The target was a carrier domain-containing protein from Pseudomonas, possibly a single domain of the full protein. Its binding site was a largely acidic patch of helices and loops, with some basic and hydrophobic side chains.

Target sequence: MEDKVLRLIEEAMEADEGSLSRGQNLDWDSIAVLTFMSLADEHLGKTLAANRLNGCKTVDDVITLVTEQ

Starting antibody Fv: VH: QVQLQQPGSELVRPGASVKLSCKASGYTSTGYFMHWVKQRPGQGLEWIGNIFPGDGDTNYNEKFKRKATLTVDTSSNTAYMELSSLTSEDSAVYFCTVGKDGYWGQGTSVTVSS VL: DVVMTQTPLSLPVSLGDQASISCRSSQSLLGRAGGNFLHWYLQKPGQSPKLLIYKASKLASGVPDRFSGSGSGTDFTLKISRVEAEDLGVYFCSQAWIGSSTFGGGTKLEIK

Binder residues carry the prefix H: (heavy chain) or L: (light chain) and are numbered sequentially along each chain; target residues have no prefix. All structures and binding changes were computed, not measured. Each round started from the best design so far, and only predicted improvements were carried forward.

## Round 1: H:Phe52 and H:Gly99

The H:Phe52→Tyr/H:Gly99→Leu variant, set against the starting design, was predicted to be a weaker binder. H:Phe52 in CDR-H2 had rested against Asp3 and Lys4, while H:Gly99 in CDR-H3 had grazed Glu17. The variant could not be placed reliably, so neither the added hydroxyl nor the bulkier leucine could be singled out.

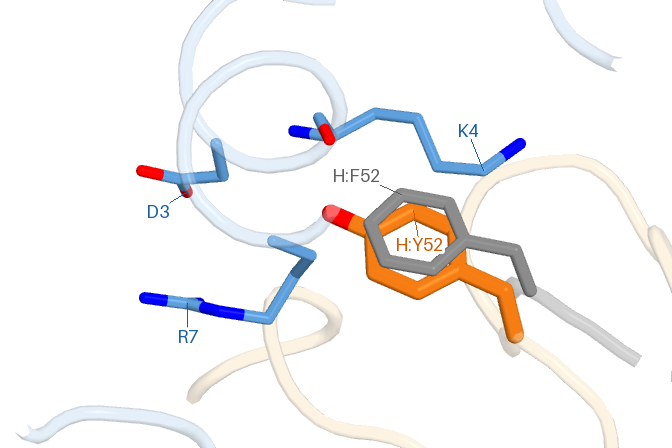
H:Phe52→Tyr beside Asp3, Lys4 and Arg7, with the old side chain gray, the new one orange and target residues blue. Here and below, any dashes link polar atoms that lie close in one sampled model; the discussion ignores those that don't recur across predictions.

## Round 2: H:Gly99 and L:Arg32

H:Gly99→Arg/L:Arg32→His was predicted to strengthen binding, and both edits were kept. In CDR-L1, histidine preserved the backbone hydrogen bond to Glu14 and the contact with Ile31, adding packing against Ala32 and a hydrogen bond to the Ala12 backbone. L:Ile98 also reached Arg7, whereas H:Arg99 still only brushed Glu17. The compact ring's fit was the likelier cause, although neither edit was tested alone.

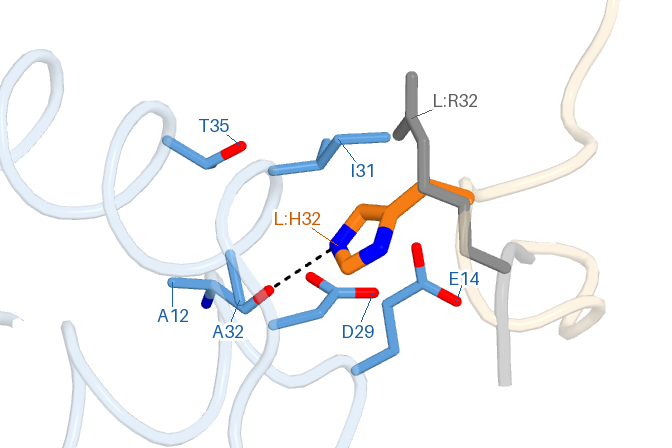
L:Arg32→His with Ala12, Glu14, Ile31 and Ala32.

## Round 3: H:Phe33

With H:Phe33→Trp, predicted affinity increased, and the edit was carried forward. This CDR-H1 phenylalanine had scarcely reached Lys4 and Arg7. Tryptophan packed against Arg7 and made a backbone hydrogen bond to Glu17, while Arg7 exchanged its contact with L:Ile98 for one with H:Phe52. The broader ring probably offered the arginine a better surface to lie against.

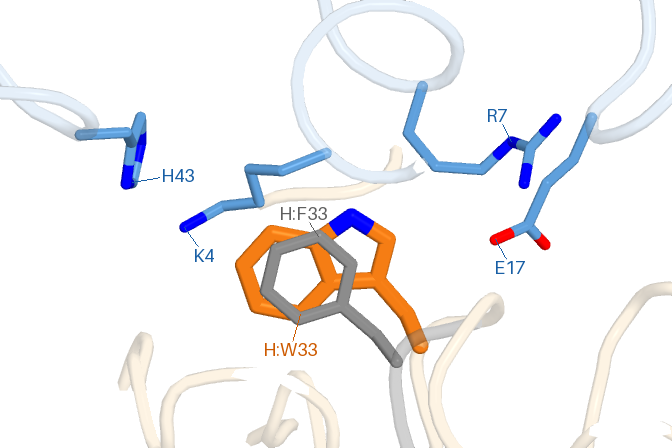
H:Phe33→Trp with Lys4, Arg7, Glu17 and His43.

## Round 4: L:Trp97

L:Trp97→Thr neither raised nor lowered the modelled affinity and was not kept. The CDR-L3 tryptophan had only skimmed Glu11 and Glu14. Threonine stayed marginally near Glu11, and neighbouring L:Ile98 gained contacts with Leu8 and His43, suggesting that the large ring was dispensable.

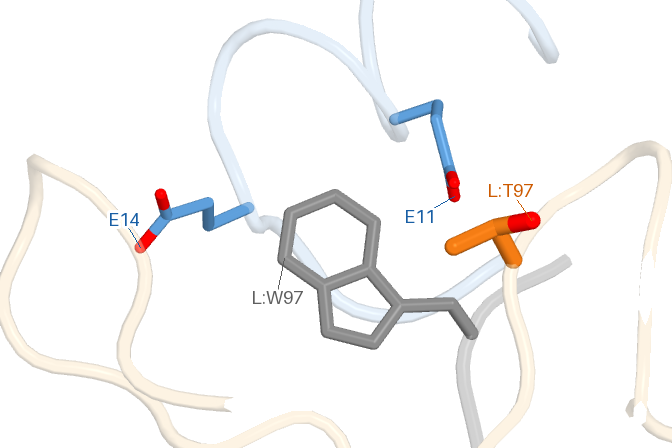
L:Trp97→Thr near Glu11 and Glu14.

## Round 5: H:Phe52

With H:Phe52→Val, predicted binding fell far below that of the best design so far. The phenyl ring had covered Asp3, Lys4 and Arg7, and no dependable pose emerged without it. A short, branched valine presumably could not span this stretch of helix.

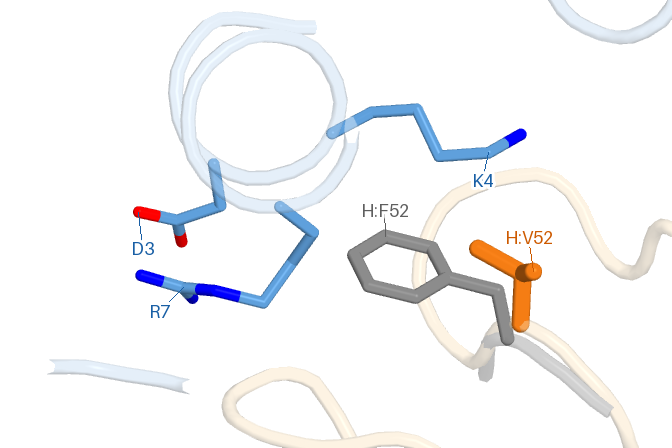
H:Phe52→Val laid onto the earlier pose, beside Asp3, Lys4 and Arg7.

## Round 6: H:Asp57 and L:Gly34

The H:Asp57→Ile/L:Gly34→Phe variant was modelled as a much weaker binder. H:Asp57 in CDR-H2 had formed a salt bridge with Lys4 and a hydrogen bond to His43, neither available to an isoleucine side chain. L:Gly34 had lightly touched Glu14, where a ring might crowd CDR-L1. The variant's placement was uncertain, and either edit could have been responsible.

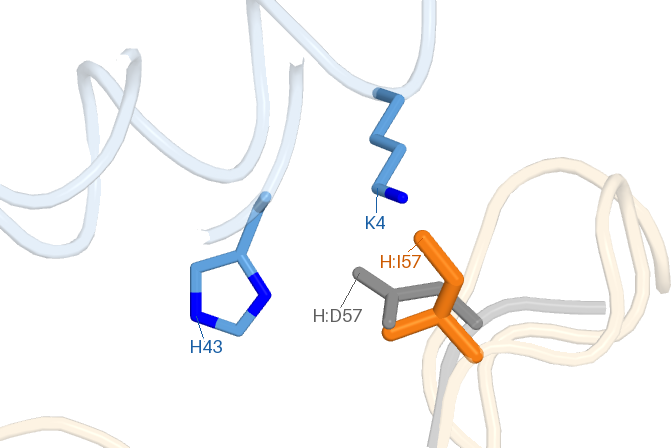
H:Asp57→Ile with Lys4 and His43.

## Round 7: H:Tyr32 and H:Asp55

H:Tyr32→Thr/H:Asp55→Ala was predicted to weaken binding greatly. The CDR-H1 tyrosine had lain against Arg7 and Glu17, and the CDR-H2 aspartate had formed a salt bridge with Lys4. No reliable complex was obtained. Losing aromatic surface and a complementary charge together plausibly explained the drop, but their shares were unresolved.

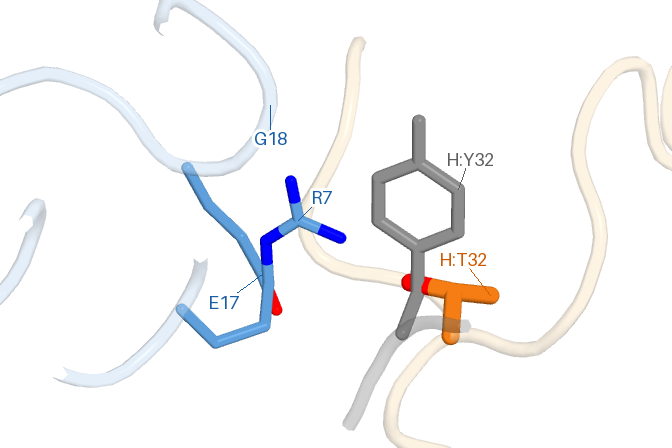
H:Tyr32→Thr laid onto the earlier pose, near Arg7, Glu17 and Gly18.

## Round 8: L:His32 and L:Ala33

For L:His32→Gly/L:Ala33→Arg, computed affinity decreased. Arginine kept alanine's contacts with Glu14 and added a salt bridge with Asp29 and hydrogen bonds to the Met13 and Asp27 backbones. Glycine, however, retained only the backbone bond to Glu14, giving up histidine's other bonds to Ala12 and Glu14 and its packing against Glu14, Ile31 and Ala32. The new polar contacts apparently could not replace the ring.

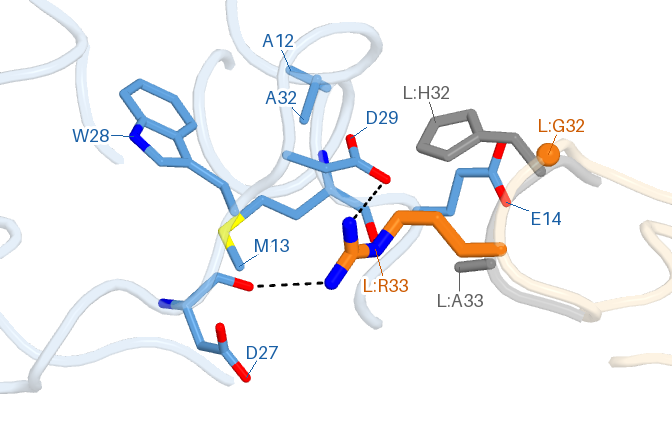
L:His32→Gly/L:Ala33→Arg with Ala12, Met13, Glu14, Asp27 and Asp29.

## Round 9: L:Lys55

L:Lys55→Gly sharply lowered the predicted affinity. This CDR-L2 lysine had formed a salt bridge with Asp16 and a hydrogen bond to the Glu14 backbone. Glycine made no lasting contact, and L:His32 and L:Ala33 also lost interactions with Glu14. The lysine therefore seemed to hold the acidic loop against the light chain.

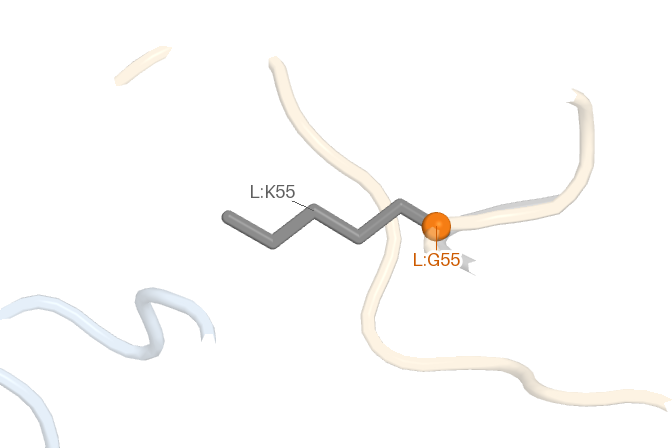
L:Lys55→Gly, with the earlier binder laid onto the new pose.

## Round 10: L:Lys55 and L:Ile98

With L:Lys55→His/L:Ile98→Tyr, the design ranked far below the best design so far in predicted binding. Histidine, shorter and mostly neutral, was unlikely to reproduce the bridge to Asp16, while tyrosine added bulk where L:Ile98 had met Glu11. Both explanations remained tentative because the variant had no trustworthy pose.

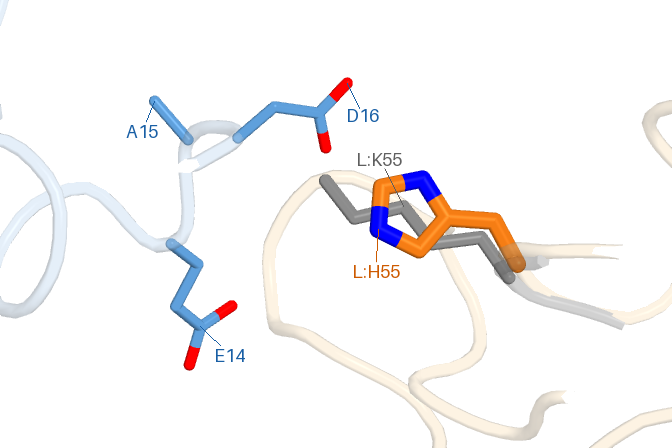
L:Lys55→His laid onto the earlier pose, beside Glu14, Ala15 and Asp16.

## Round 11: H:Asn59 and L:Phe37

The H:Asn59→Asp/L:Phe37→Leu variant was predicted to be a stronger binder and became the best design so far. In CDR-H2, asparagine had hardly engaged Glu42 or His43; aspartate hydrogen-bonded to His43, despite the like charge of nearby Glu42. H:Trp33 and H:Asp57 also settled against His43, and L:Gly99 gained a backbone hydrogen bond to Glu11. In CDR-L1, leucine preserved phenylalanine's contact with Glu14. Closer engagement of His43 may have helped, though the edits were not separated.

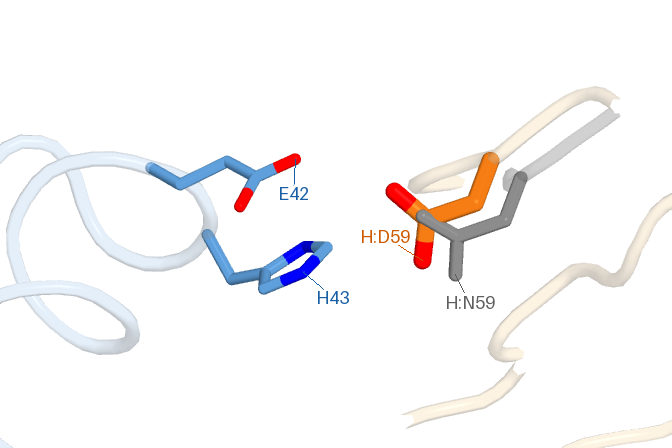
H:Asn59→Asp with Glu42 and His43.

## Round 12: H:Asp59 and L:Gly99

H:Asp59→Asn/L:Gly99→Lys was predicted to weaken binding severely. The reversion removed a hydrogen bond to His43. In CDR-L3, lysine bridged to Glu42 and lay against Glu11, but lost glycine's backbone bond to it. Elsewhere, the bridge from L:Lys55 to Asp16 disappeared, as did packing of H:Trp33 against His43 and L:Leu37 against Glu14. The new charge pair seemed to come at the expense of the wider fit.

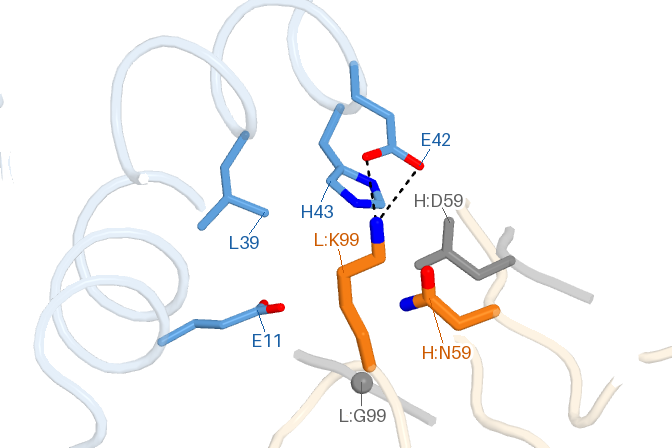
H:Asp59→Asn/L:Gly99→Lys with Glu11, Leu39, Glu42 and His43.

## Round 13: H:Asp59 and L:Gly35

For H:Asp59→Asn/L:Gly35→Lys, computed affinity roughly matched that of the best design so far, which was retained. Contacts with His43 again thinned, but lysine reached Glu14 from a previously unengaged CDR-L1 position, and H:Trp33 met Lys4. Either such gains offset the reversion or it cost little, which pointed to L:Lys99 as the likelier liability in the preceding round.

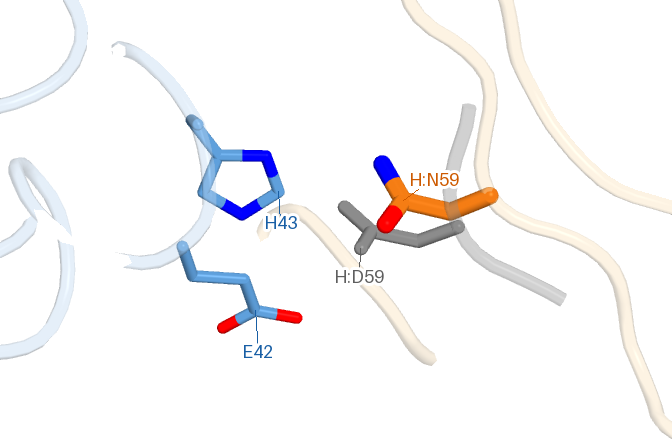
H:Asp59→Asn near Glu42 and His43.

## Round 14: L:Leu37

L:Leu37→Arg left the modelled affinity essentially unchanged and was not adopted. Arginine traded leucine's packing against Glu14 for a salt bridge with Glu11 and a hydrogen bond to its backbone. Among other shifts, H:Phe52 lost Arg7 and H:Asp57 lost its packing against His43, so gains and losses may have cancelled.

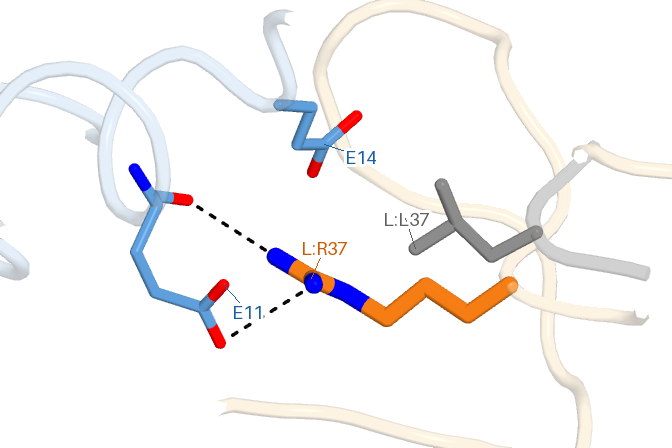
L:Leu37→Arg with Glu11 and Glu14.

## Round 15: H:Lys100 and L:Ala33

With H:Lys100→Gly/L:Ala33→Thr, expected binding fell below that of the best design so far. Threonine added a hydrogen bond to Glu14, and L:His32 gained one to Asp29, but the backbone bond from H:Lys100 to Glu17 was lost. Glycine may have made CDR-H3 too flexible, although a cost from threonine could not be excluded.

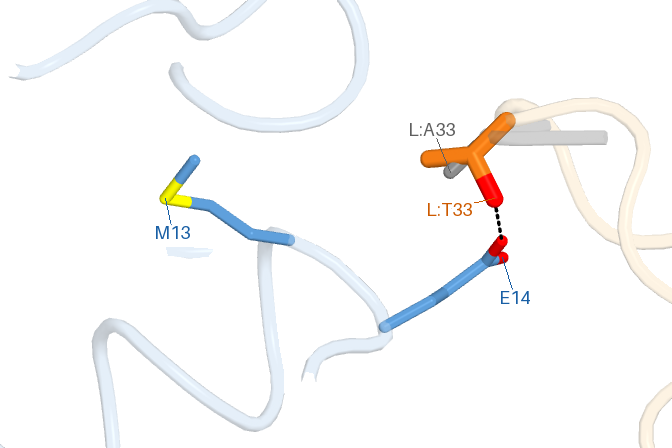
L:Ala33→Thr beside Met13 and Glu14.

## Round 16: H:Phe52 and H:Asp59

The H:Phe52→Leu/H:Asp59→Glu variant was predicted to be a far weaker binder, and its position on the target was unresolved. Leucine removed the flat ring from Asp3, Lys4 and Arg7, echoing the valine edit. The longer glutamate might also have disturbed the bond to His43 or approached Glu42 too closely.

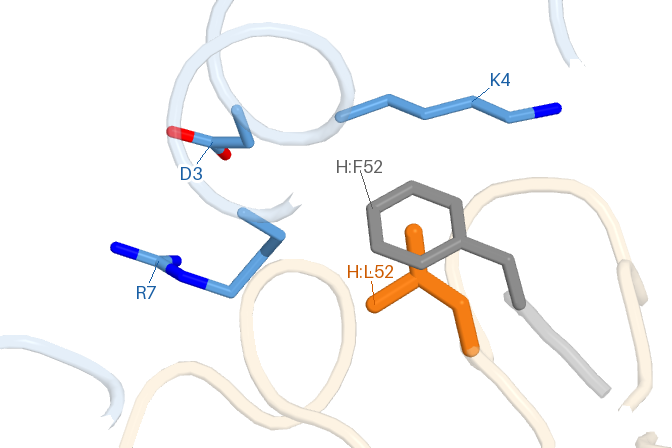
H:Phe52→Leu with Asp3, Lys4 and Arg7.

## Round 17: H:Tyr32

H:Tyr32→Asn was predicted to weaken binding. Asparagine made only glancing contact with Arg7 and Glu17, where tyrosine had packed. H:Phe52 also lost Arg7, and H:Trp33 and H:Asp57 no longer packed against His43, suggesting that the ring supported the surrounding heavy-chain interface.

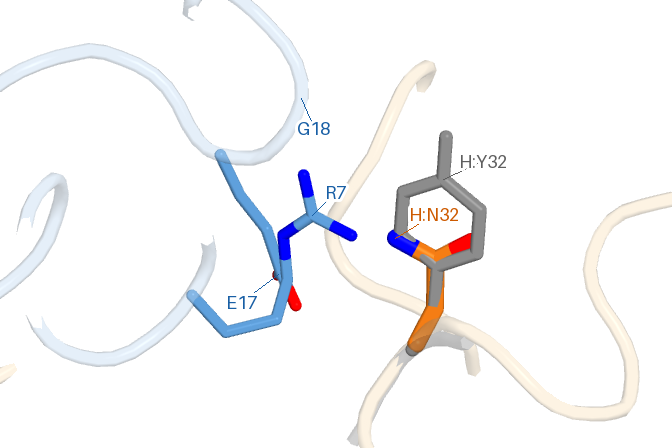
H:Tyr32→Asn near Arg7, Glu17 and Gly18.

## What the predictions favored

The best design overall came from round 11 and was predicted to bind far better than the start. It carried H:Phe33→Trp/H:Asn59→Asp/H:Gly99→Arg/L:Arg32→His/L:Phe37→Leu.

Final sequence: VH: QVQLQQPGSELVRPGASVKLSCKASGYTSTGYWMHWVKQRPGQGLEWIGNIFPGDGDTDYNEKFKRKATLTVDTSSNTAYMELSSLTSEDSAVYFCTVRKDGYWGQGTSVTVSS VL: DVVMTQTPLSLPVSLGDQASISCRSSQSLLGHAGGNLLHWYLQKPGQSPKLLIYKASKLASGVPDRFSGSGSGTDFTLKISRVEAEDLGVYFCSQAWIGSSTFGGGTKLEIK

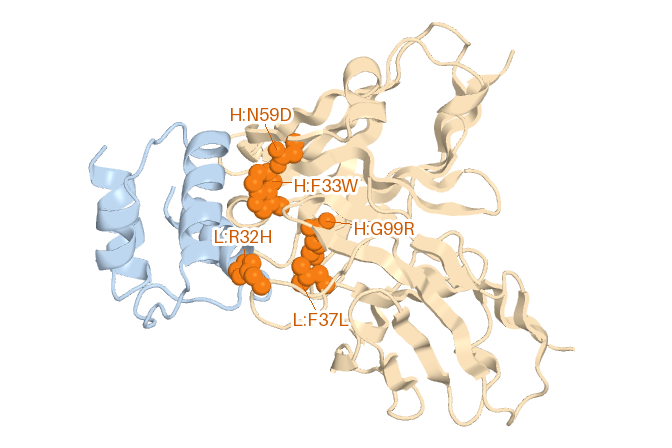
The final complex, with the target pale blue, the binder pale orange and side chains that differ from the start as orange spheres.

On the heavy chain, the predictions favored aromatic side chains around Arg7: H:Tyr32, H:Trp33 and H:Phe52. Beside them, H:Asp55 and H:Asp57 complemented Lys4, while H:Asp57 and, less decisively, H:Asp59 bonded to His43. The acidic loop from Glu14 to Glu17 was best served by a positive L:Lys55, a compact hydrogen-bonding ring at L:His32 and the backbone of H:Lys100. L:Trp97 and L:Leu37 tolerated the replacements tried.

The predictions argued against replacing H:Phe52, shrinking H:Tyr32 or removing the charge of L:Lys55. Paired edits also cautioned against losing the aspartates facing Lys4, placing glycine at L:His32 or H:Lys100, and putting lysine at L:Gly99. New salt bridges brought no predicted gain when established contacts were lost alongside them.